# Nanobody mutations at a mixed-charge site on a DUF4494 domain-containing protein

The site on this DUF4494 domain-containing protein poses a problem of mixed chemistry. Aromatic and aliphatic side chains lie among acids and lysines, so a binder must cover nonpolar surface without burying a charge that has no partner. All structures and outcomes described here come from computation, not from experimental measurement.

Target sequence: MDEKFFVAKLTFSLPDENTGKMKKVREEKLVKGYSVTDVEAKVTEKYQNFTQDWRITAVSESKIDEVFQ

Starting nanobody (VHH) sequence: QVQLVESGGGSVQAGGSLRLSCVASGDISSIDAMGWFRQAPGKEREGVAALNTGTGRTYYADSVKGRFTVSLDNAKNTVYLQMNSLKPEDTALYYCAASLIAAGSELDPAYYQYWGQGTQVTVSA

Modelled complex:
Amino acid sequence: MDEKFFVAKLTFSLPDENTGKMKKVREEKLVKGYSVTDVEAKVTEKYQNFTQDWRITAVSESKIDEVFQ
Amino acid sequence: QVQLVESGGGSVQAGGSLRLSCVASGDISSIDAMGWFRQAPGKEREGVAALNTGTGRTYYADSVKGRFTVSLDNAKNTVYLQMNSLKPEDTALYYCAASLIAAGSELDPAYYQYWGQGTQVTVSA
């Protein structure tokens, strides 16, 4: 079984230093995994102790099949 | 949780160099960005330099570009700030910070969840 690349989209709610109000920050992570469910679990584990509001908004398989350096 | 301990501060004459170190411990696999911030007496805390731990991309405040270099030693979980050509205006308490999100590398302290206690840098004329 081969891992594939997935894109996980996340939203974080963080304080704005200038106003003290909350702002939304969006990020995308390239994640290796076996399935959408596997990737969701990996992302949840990374952020499970994050004290501010956050969520996974999407996980989809990526057409990326190599990261070379 | 993440703990950050800075070291390497001190006094130096203008034109001199210092290298700051920040050792990260705890849940360090969750860190997506690390940065250096500074605060001089009576001034607001400002971002100095940061890096994205995944891509290695670095960011610098305009006032330190070409003089300061941020780097990461993953094997030691240590981020460094090499400060060359120091000026009296660089005098400040320097803080190491860590962010769980990649946007933290944009030098905005609101993106950083973990902070060290700071190390003093004093540059005399």

Residues are numbered sequentially along each chain, not by an antibody scheme. The nanobody's CDR1 faces target Lys29, Lys46 and Tyr47. Its CDR3 meets strand residues from target Phe12 to Glu27, along with Glu17 and Phe50 in loops and the helical Tyr47. Every mutation is in the binder, and each trial is compared with the template, meaning the best design up to that point.

## Trial 1: p.Ser30Phe/p.Leu100Met

In CDR1, Ser30 only grazes target Lys46, while Leu100 in CDR3 rests against target Tyr47 and Phe50. The pair is predicted to be neutral, and the template stays. Phe30 lies along Lys46, and Met100 keeps both aromatic neighbors while its backbone hydrogen-bonds to Tyr47. These added contacts do not explain the unchanged rank; a gain at one position could mask a loss at the other.

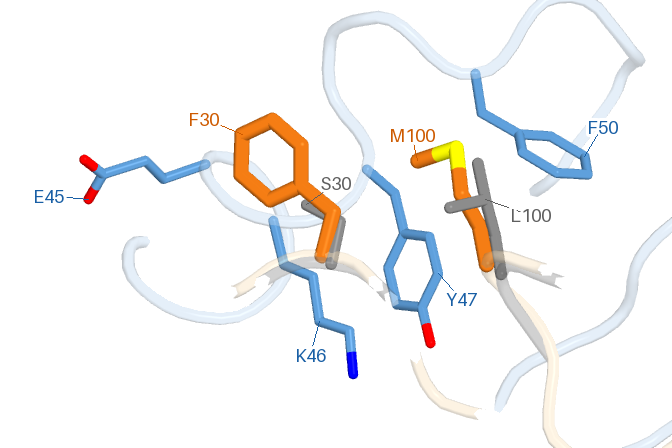
Close-up of p.Ser30Phe/p.Leu100Met with target Glu45, Lys46, Tyr47 and Phe50, showing old side chains in gray, new ones in orange and target residues in blue. Only one of the repeated predictions is pictured each time, with dashes for its possible hydrogen bonds; the description keeps to bonds found in a majority of the models.

## Trial 2: p.Ser29Asp/p.Tyr111Trp

Binder Ser29 in CDR1 brushes target Lys46, and Tyr111 in CDR3 covers target Leu14, Lys23 and Val25. The variant comes out behind in the prediction and is dropped. It cannot be placed reliably on the target, so its contacts are unknown. The larger indole may fit poorly where the tyrosine lies, although the new aspartate could also be responsible.

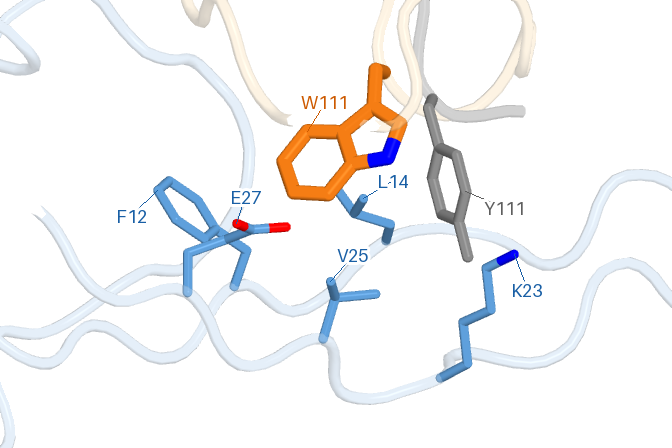
Close-up of p.Tyr111Trp with target Phe12, Leu14, Lys23, Val25 and Glu27.

## Trial 3: p.Ser30Val/p.Tyr111Asn

The residues replaced are Ser30, at the fringe of target Lys46, and Tyr111, over target Leu14, Lys23 and Val25. Together the mutations are predicted to weaken binding, and neither is kept. The binding geometry is again uncertain. A short, polar asparagine would cover little of that nonpolar strand surface, but its effect cannot be separated from that of Val30.

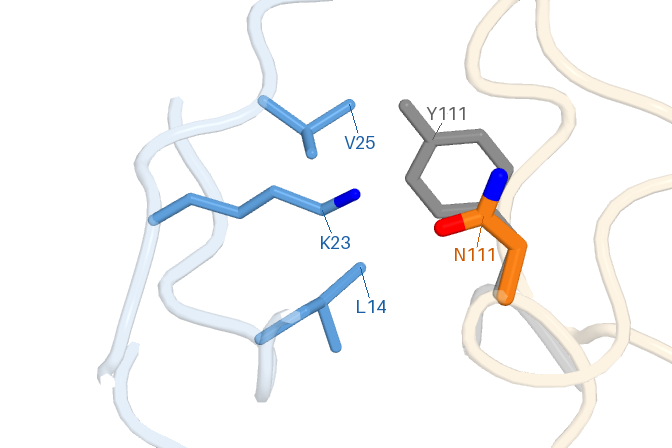
Close-up of p.Tyr111Asn with target Leu14, Lys23 and Val25, the variant overlaid on the template's pose.

## Trial 4: p.Ile101Leu/p.Ala110Thr

Within CDR3, Ile101 contacts target Phe12 and Leu14, and Ala110 touches target Glu17. This variant ranks higher and becomes the template. Leu101 keeps Phe12 and trades Leu14 for target Glu27. Thr110 meets target Asp16 and hydrogen-bonds to the backbone of Glu17, while binder Asp108 no longer lies close to that glutamate's like charge. The added hydroxyl, the eased repulsion and leucine's different branching may each contribute.

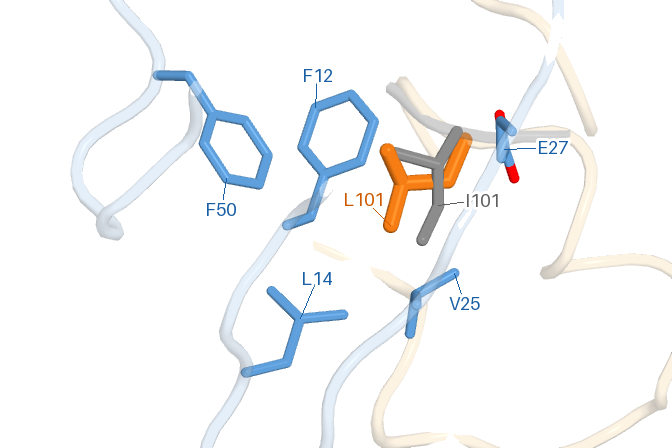
Close-up of p.Ile101Leu with target Phe12, Leu14, Val25, Glu27 and Phe50.

## Trial 5: p.Asp32Asn/p.Tyr111Arg

Asp32 in CDR1 forms salt bridges with target Lys29 and Lys46, despite the nearby negative charge of target Glu27. Tyr111 covers target Leu14, Lys23 and Val25 and, in this template, also hydrogen-bonds to Lys23. The prediction is strongly deleterious, so the template is unchanged. No dependable model of the complex emerges. Asparagine gives up the charge that pairs with the lysines, and arginine would bring a positive charge toward Lys23; either could be costly.

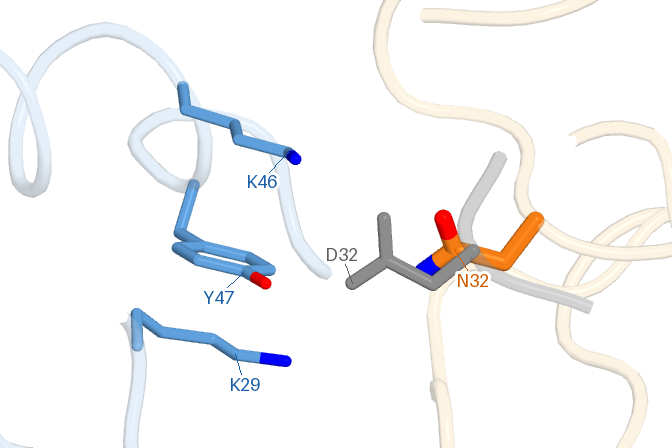
Close-up of p.Asp32Asn with target Lys29, Lys46 and Tyr47.

## Trial 6: p.Leu100His/p.Leu101Ala

Leu100 lies against target Phe50 and hydrogen-bonds through its backbone to target Tyr47, while Leu101 contacts target Phe12 and Glu27. Replacing both is predicted to diminish binding sharply, and the variant is discarded. Its position on the target is unresolved. Histidine is more polar than leucine and alanine much smaller, so the pair probably strips away hydrophobic cover for the target's aromatic rings.

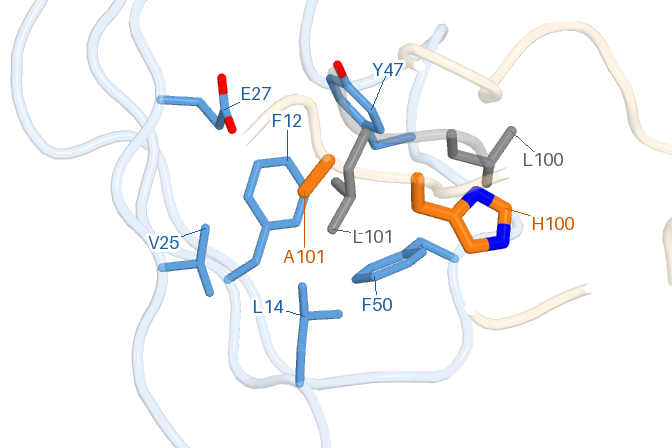
Close-up of p.Leu100His/p.Leu101Ala with target Phe12, Leu14, Val25, Glu27, Tyr47 and Phe50.

## Trial 7: p.Ala103Ser

Ala103 in CDR3 uses its backbone to hydrogen-bond with target Glu27. The variant ranks about level with the template and is not adopted. Ser103 preserves that bond and adds one from its hydroxyl to Glu27, and binder Leu101 gains contact with target Phe50. The new bond may do little more than replace those both groups would make with water.

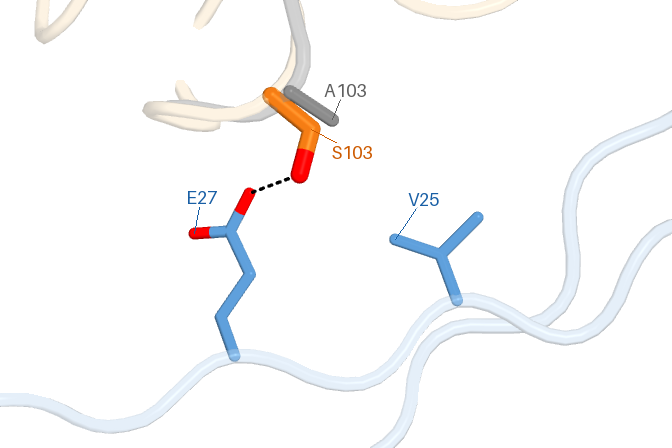
Close-up of p.Ala103Ser with target Val25 and Glu27.

## Trial 8: p.Ser30Glu/p.Leu101Ile

Ser30 makes only glancing contact with target Lys46, and Leu101, here returned to its starting identity, sits against target Phe12 and Glu27. The combination ranks lower and is set aside. The model does not settle on a trustworthy arrangement. Glu30 might pair with Lys46, but it would also add negative charge near target Glu45. Alternatively, restoring isoleucine may undo part of the gain from trial 4.

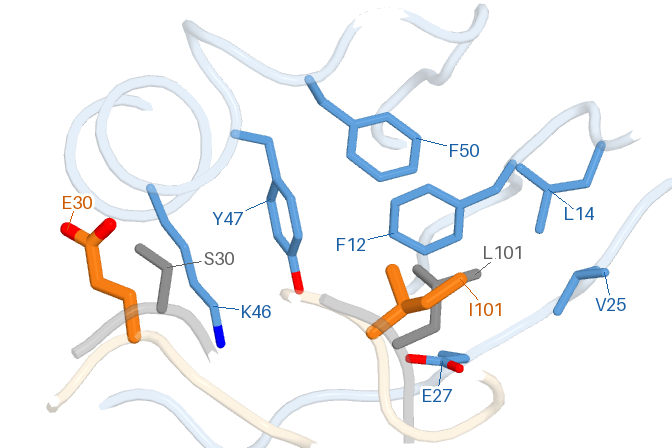
Close-up of p.Ser30Glu/p.Leu101Ile with target Phe12, Leu14, Val25, Glu27, Lys46, Tyr47 and Phe50.

## Trial 9: p.Ser30Tyr

Ser30, with its marginal contact to target Lys46, is now changed alone. The mutation is predicted to strengthen binding and is carried forward. Tyr30 lies against Lys46 and hydrogen-bonds to it through the binder backbone. A flat ring suits the long aliphatic stem of lysine, which plausibly accounts for some of the gain. Phe30 made a similar contact in trial 1 with no net benefit, but it lacked this hydrogen bond and came with a second mutation.

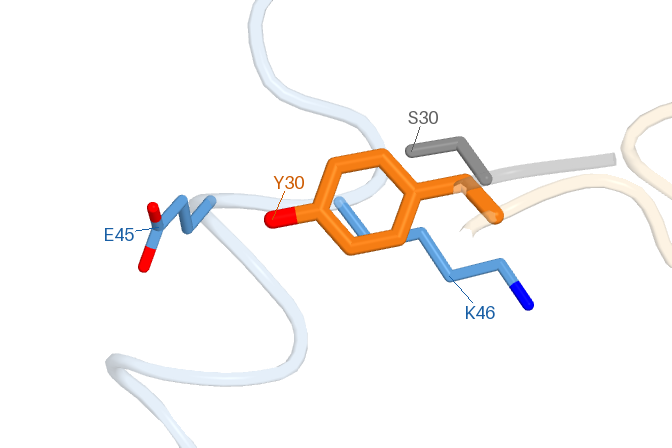
Close-up of p.Ser30Tyr with target Glu45 and Lys46.

## Trial 10: p.Asp32Asn

Asp32 bridges target Lys29 and Lys46 from a position close to target Glu27. With this one mutation, the design comes out far behind in the prediction, and the aspartate is retained. Asn32 has no persistent contact with the target, and the nanobody shifts. Binder Leu100 and Ala103 lose their backbone bonds to target Tyr47 and Glu27, and Leu101 leaves target Phe12. Instead, binder Gln1 reaches target Thr51 and Gln52, and binder Asp27 meets target Phe50. Because asparagine has nearly the shape of aspartate, the charge is probably what matters, outweighing any repulsion from Glu27.

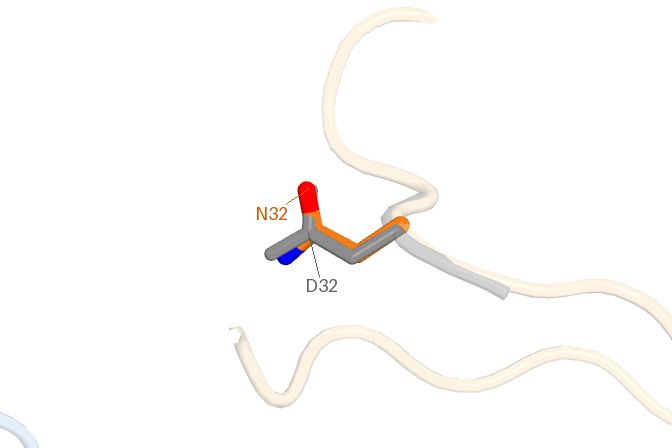
Close-up of p.Asp32Asn with the template binder overlaid on the variant's pose, where no target residue is near enough to be drawn.

## Trial 11: p.Asp108Pro/p.Pro109Arg

In CDR3, Asp108 forms a salt bridge with target Lys23 but sits near the like-charged target Asp16, and Pro109 rests on target Glu17. The double mutation is predicted to boost binding and gives the new template. Pro108 only skims Glu17, whereas Arg109 lies along it, forming a salt bridge and a bond from the binder backbone. Binder Thr110 moves its hydrogen bond to the backbone of target Pro15, leaves Asp16, and touches Pro15 and Glu17. Exchanging an acid for a base beside this acidic stretch likely outweighs the lost Lys23 bridge, though neither mutation is tested alone.

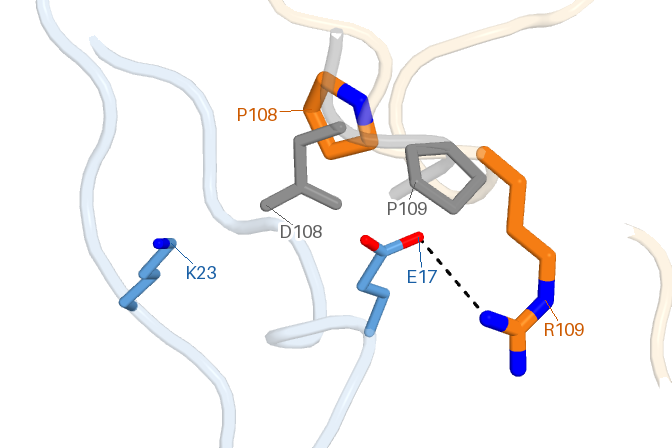
Close-up of p.Asp108Pro/p.Pro109Arg with target Glu17 and Lys23.

## Trial 12: p.Ala103Ser/p.Ser105Asp

Ala103 makes its backbone bond to target Glu27, while Ser105, also in CDR3, has no lasting target contact. This pair is predicted to be deleterious and is not retained. Ser103 loses the Glu27 bond and only grazes target Val25 and Arg26, and Asp105 finds no partner. Binder Leu101 moves from Glu27 to target Leu14, and Leu100 gains a backbone bond to target Lys46. Since Ser103 alone was neutral in an earlier template, the aspartate may be disturbing the loop indirectly.

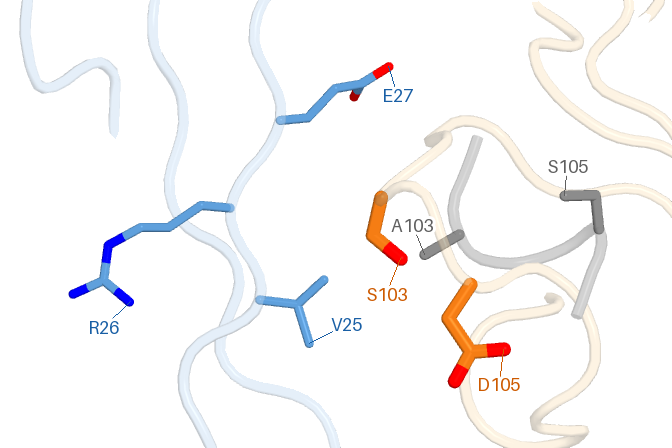
Close-up of p.Ala103Ser/p.Ser105Asp with target Val25, Arg26 and Glu27.

## Trial 13: p.Ala103Ser/p.Tyr111Lys

Ala103 is bonded through its backbone to target Glu27, and Tyr111 now covers target Leu14 and Val25. The result ranks lower, leaving the template in place. Ser103 keeps the backbone bond, sits against Glu27, and adds hydrogen bonds to it and to the backbone of target Arg26. Lys111, however, makes no stable contact. Given trial 7, the likelier cause is the loss of the ring from the nonpolar patch, which the extra polar contacts fail to offset.

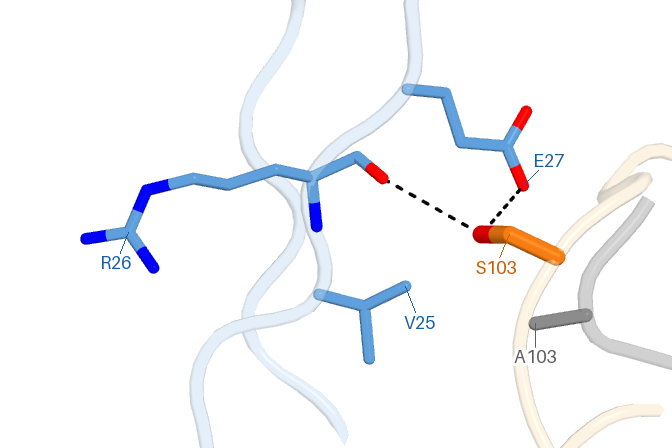
Close-up of p.Ala103Ser with target Val25, Arg26 and Glu27.

## Trial 14: p.Tyr30Phe/p.Asp32Asn

Both positions engage target Lys46: Tyr30 by close contact and a backbone bond, and Asp32 by a salt bridge, with another to target Lys29. The mutations are predicted to diminish binding and are dropped. Phe30 touches Lys46 and target Glu45 but lacks the backbone bond, and Asn32 manages only a hydrogen bond to Lys29. Binder Leu100 loses its bond to target Tyr47, while Leu101 picks up target Leu14. The missing salt bridges are a probable cause, as in trial 10, so little can be concluded about the tyrosine hydroxyl.

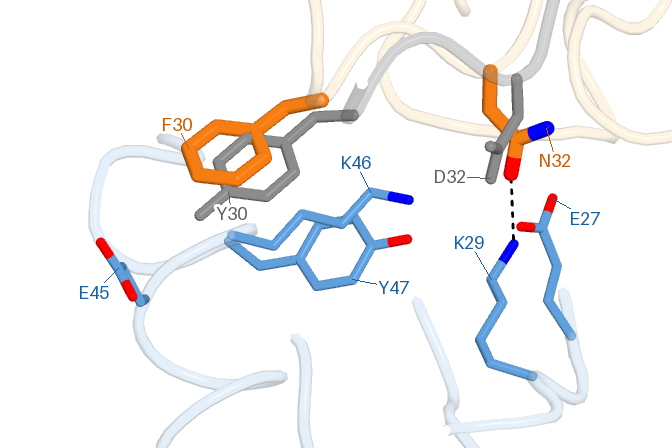
Close-up of p.Tyr30Phe/p.Asp32Asn with target Glu27, Lys29, Glu45, Lys46 and Tyr47.

## Trial 15: p.Tyr30Trp/p.Ala102Asn

Tyr30 lies along target Lys46 and bonds to it through the backbone, while Ala102 in CDR3 makes a backbone bond to target Glu27. The variant falls far behind in the prediction and is not kept. Trp30 still contacts Lys46, without the hydrogen bond, and Asn102 preserves the link to Glu27. Such modest changes do not explain so large a drop, although either bulkier side chain could strain the fit.

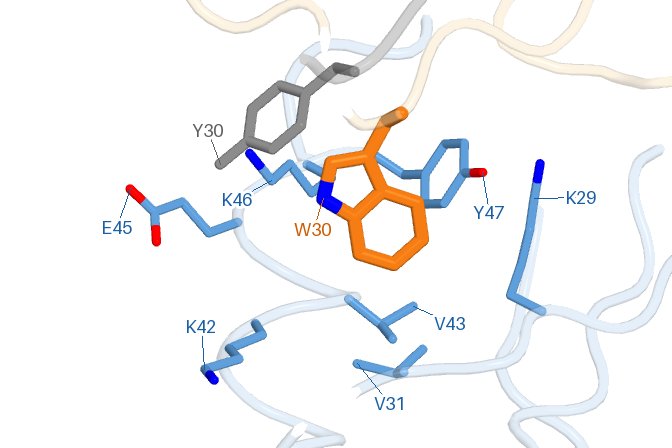
Close-up of p.Tyr30Trp with target Lys29, Val31, Lys42, Val43, Glu45, Lys46 and Tyr47.

## Trial 16: p.Asp32Gln/p.Tyr111Ser

Asp32 pairs with target Lys29 and Lys46, and Tyr111 shields target Leu14 and Val25. These mutations are predicted to weaken binding greatly, and the template stands. The complex cannot be modelled with confidence. Glutamine carries no charge and serine offers little nonpolar surface, so both sets of interactions are probably compromised.

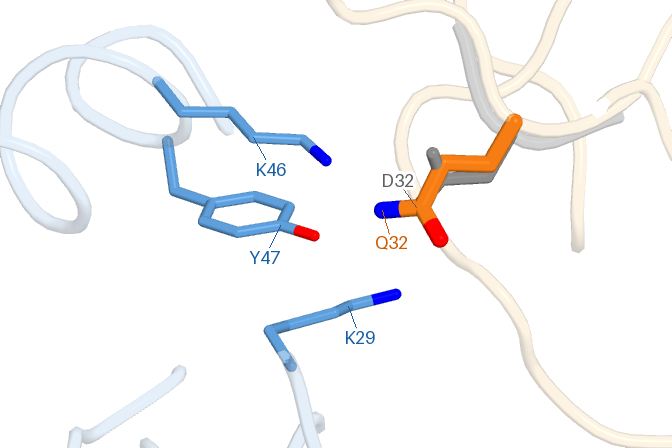
Close-up of p.Asp32Gln with target Lys29, Lys46 and Tyr47, the variant overlaid on the template's pose.

## The resulting design

The best design is that of trial 11, carrying p.Ser30Tyr/p.Ile101Leu/p.Asp108Pro/p.Pro109Arg/p.Ala110Thr. It ranks far higher than the starting nanobody, and its predicted interface is of moderate confidence.

Final sequence: QVQLVESGGGSVQAGGSLRLSCVASGDISYIDAMGWFRQAPGKEREGVAALNTGTGRTYYADSVKGRFTVSLDNAKNTVYLQMNSLKPEDTALYYCAASLLAAGSELPRTYYQYWGQGTQVTVSA

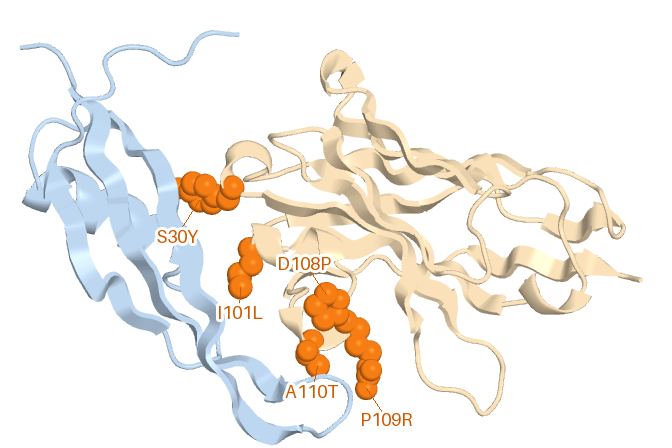
The whole final complex, with the target in pale blue, the binder in pale orange and the side chains that differ from the start as orange spheres.

## What the predictions favor at this site

In CDR1, the predictions favor aspartate at binder position 32, between target Lys29 and Lys46, and tyrosine at position 30, against Lys46. These preferences have the most direct support, since each is tested by a single mutation.

In CDR3, they favor hydrophobic side chains at 100 and 101, here leucines, over target Tyr47, Phe50 and Phe12, with binder Gln113 also touching Phe50. Alanine suffices at 102 and 103, where the backbone engages target Glu27. Pro108, Arg109 and Thr110 together suit the target stretch from Pro15 to Glu17, supplying a positive charge and a hydroxyl with no competing acid. Tyrosine is preferred at 111, over target Leu14 and Val25: every replacement ranks lower, although each comes with another mutation.

The predictions argue most clearly against neutralizing Asp32. On evidence from paired mutations, they also discourage removing nonpolar bulk from 100, 101 and 111, adding acids at 29, 30 or 105, and combining tryptophan at 30 with asparagine at 102. Extra hydrogen bonds around target Glu27 bring no predicted advantage by themselves.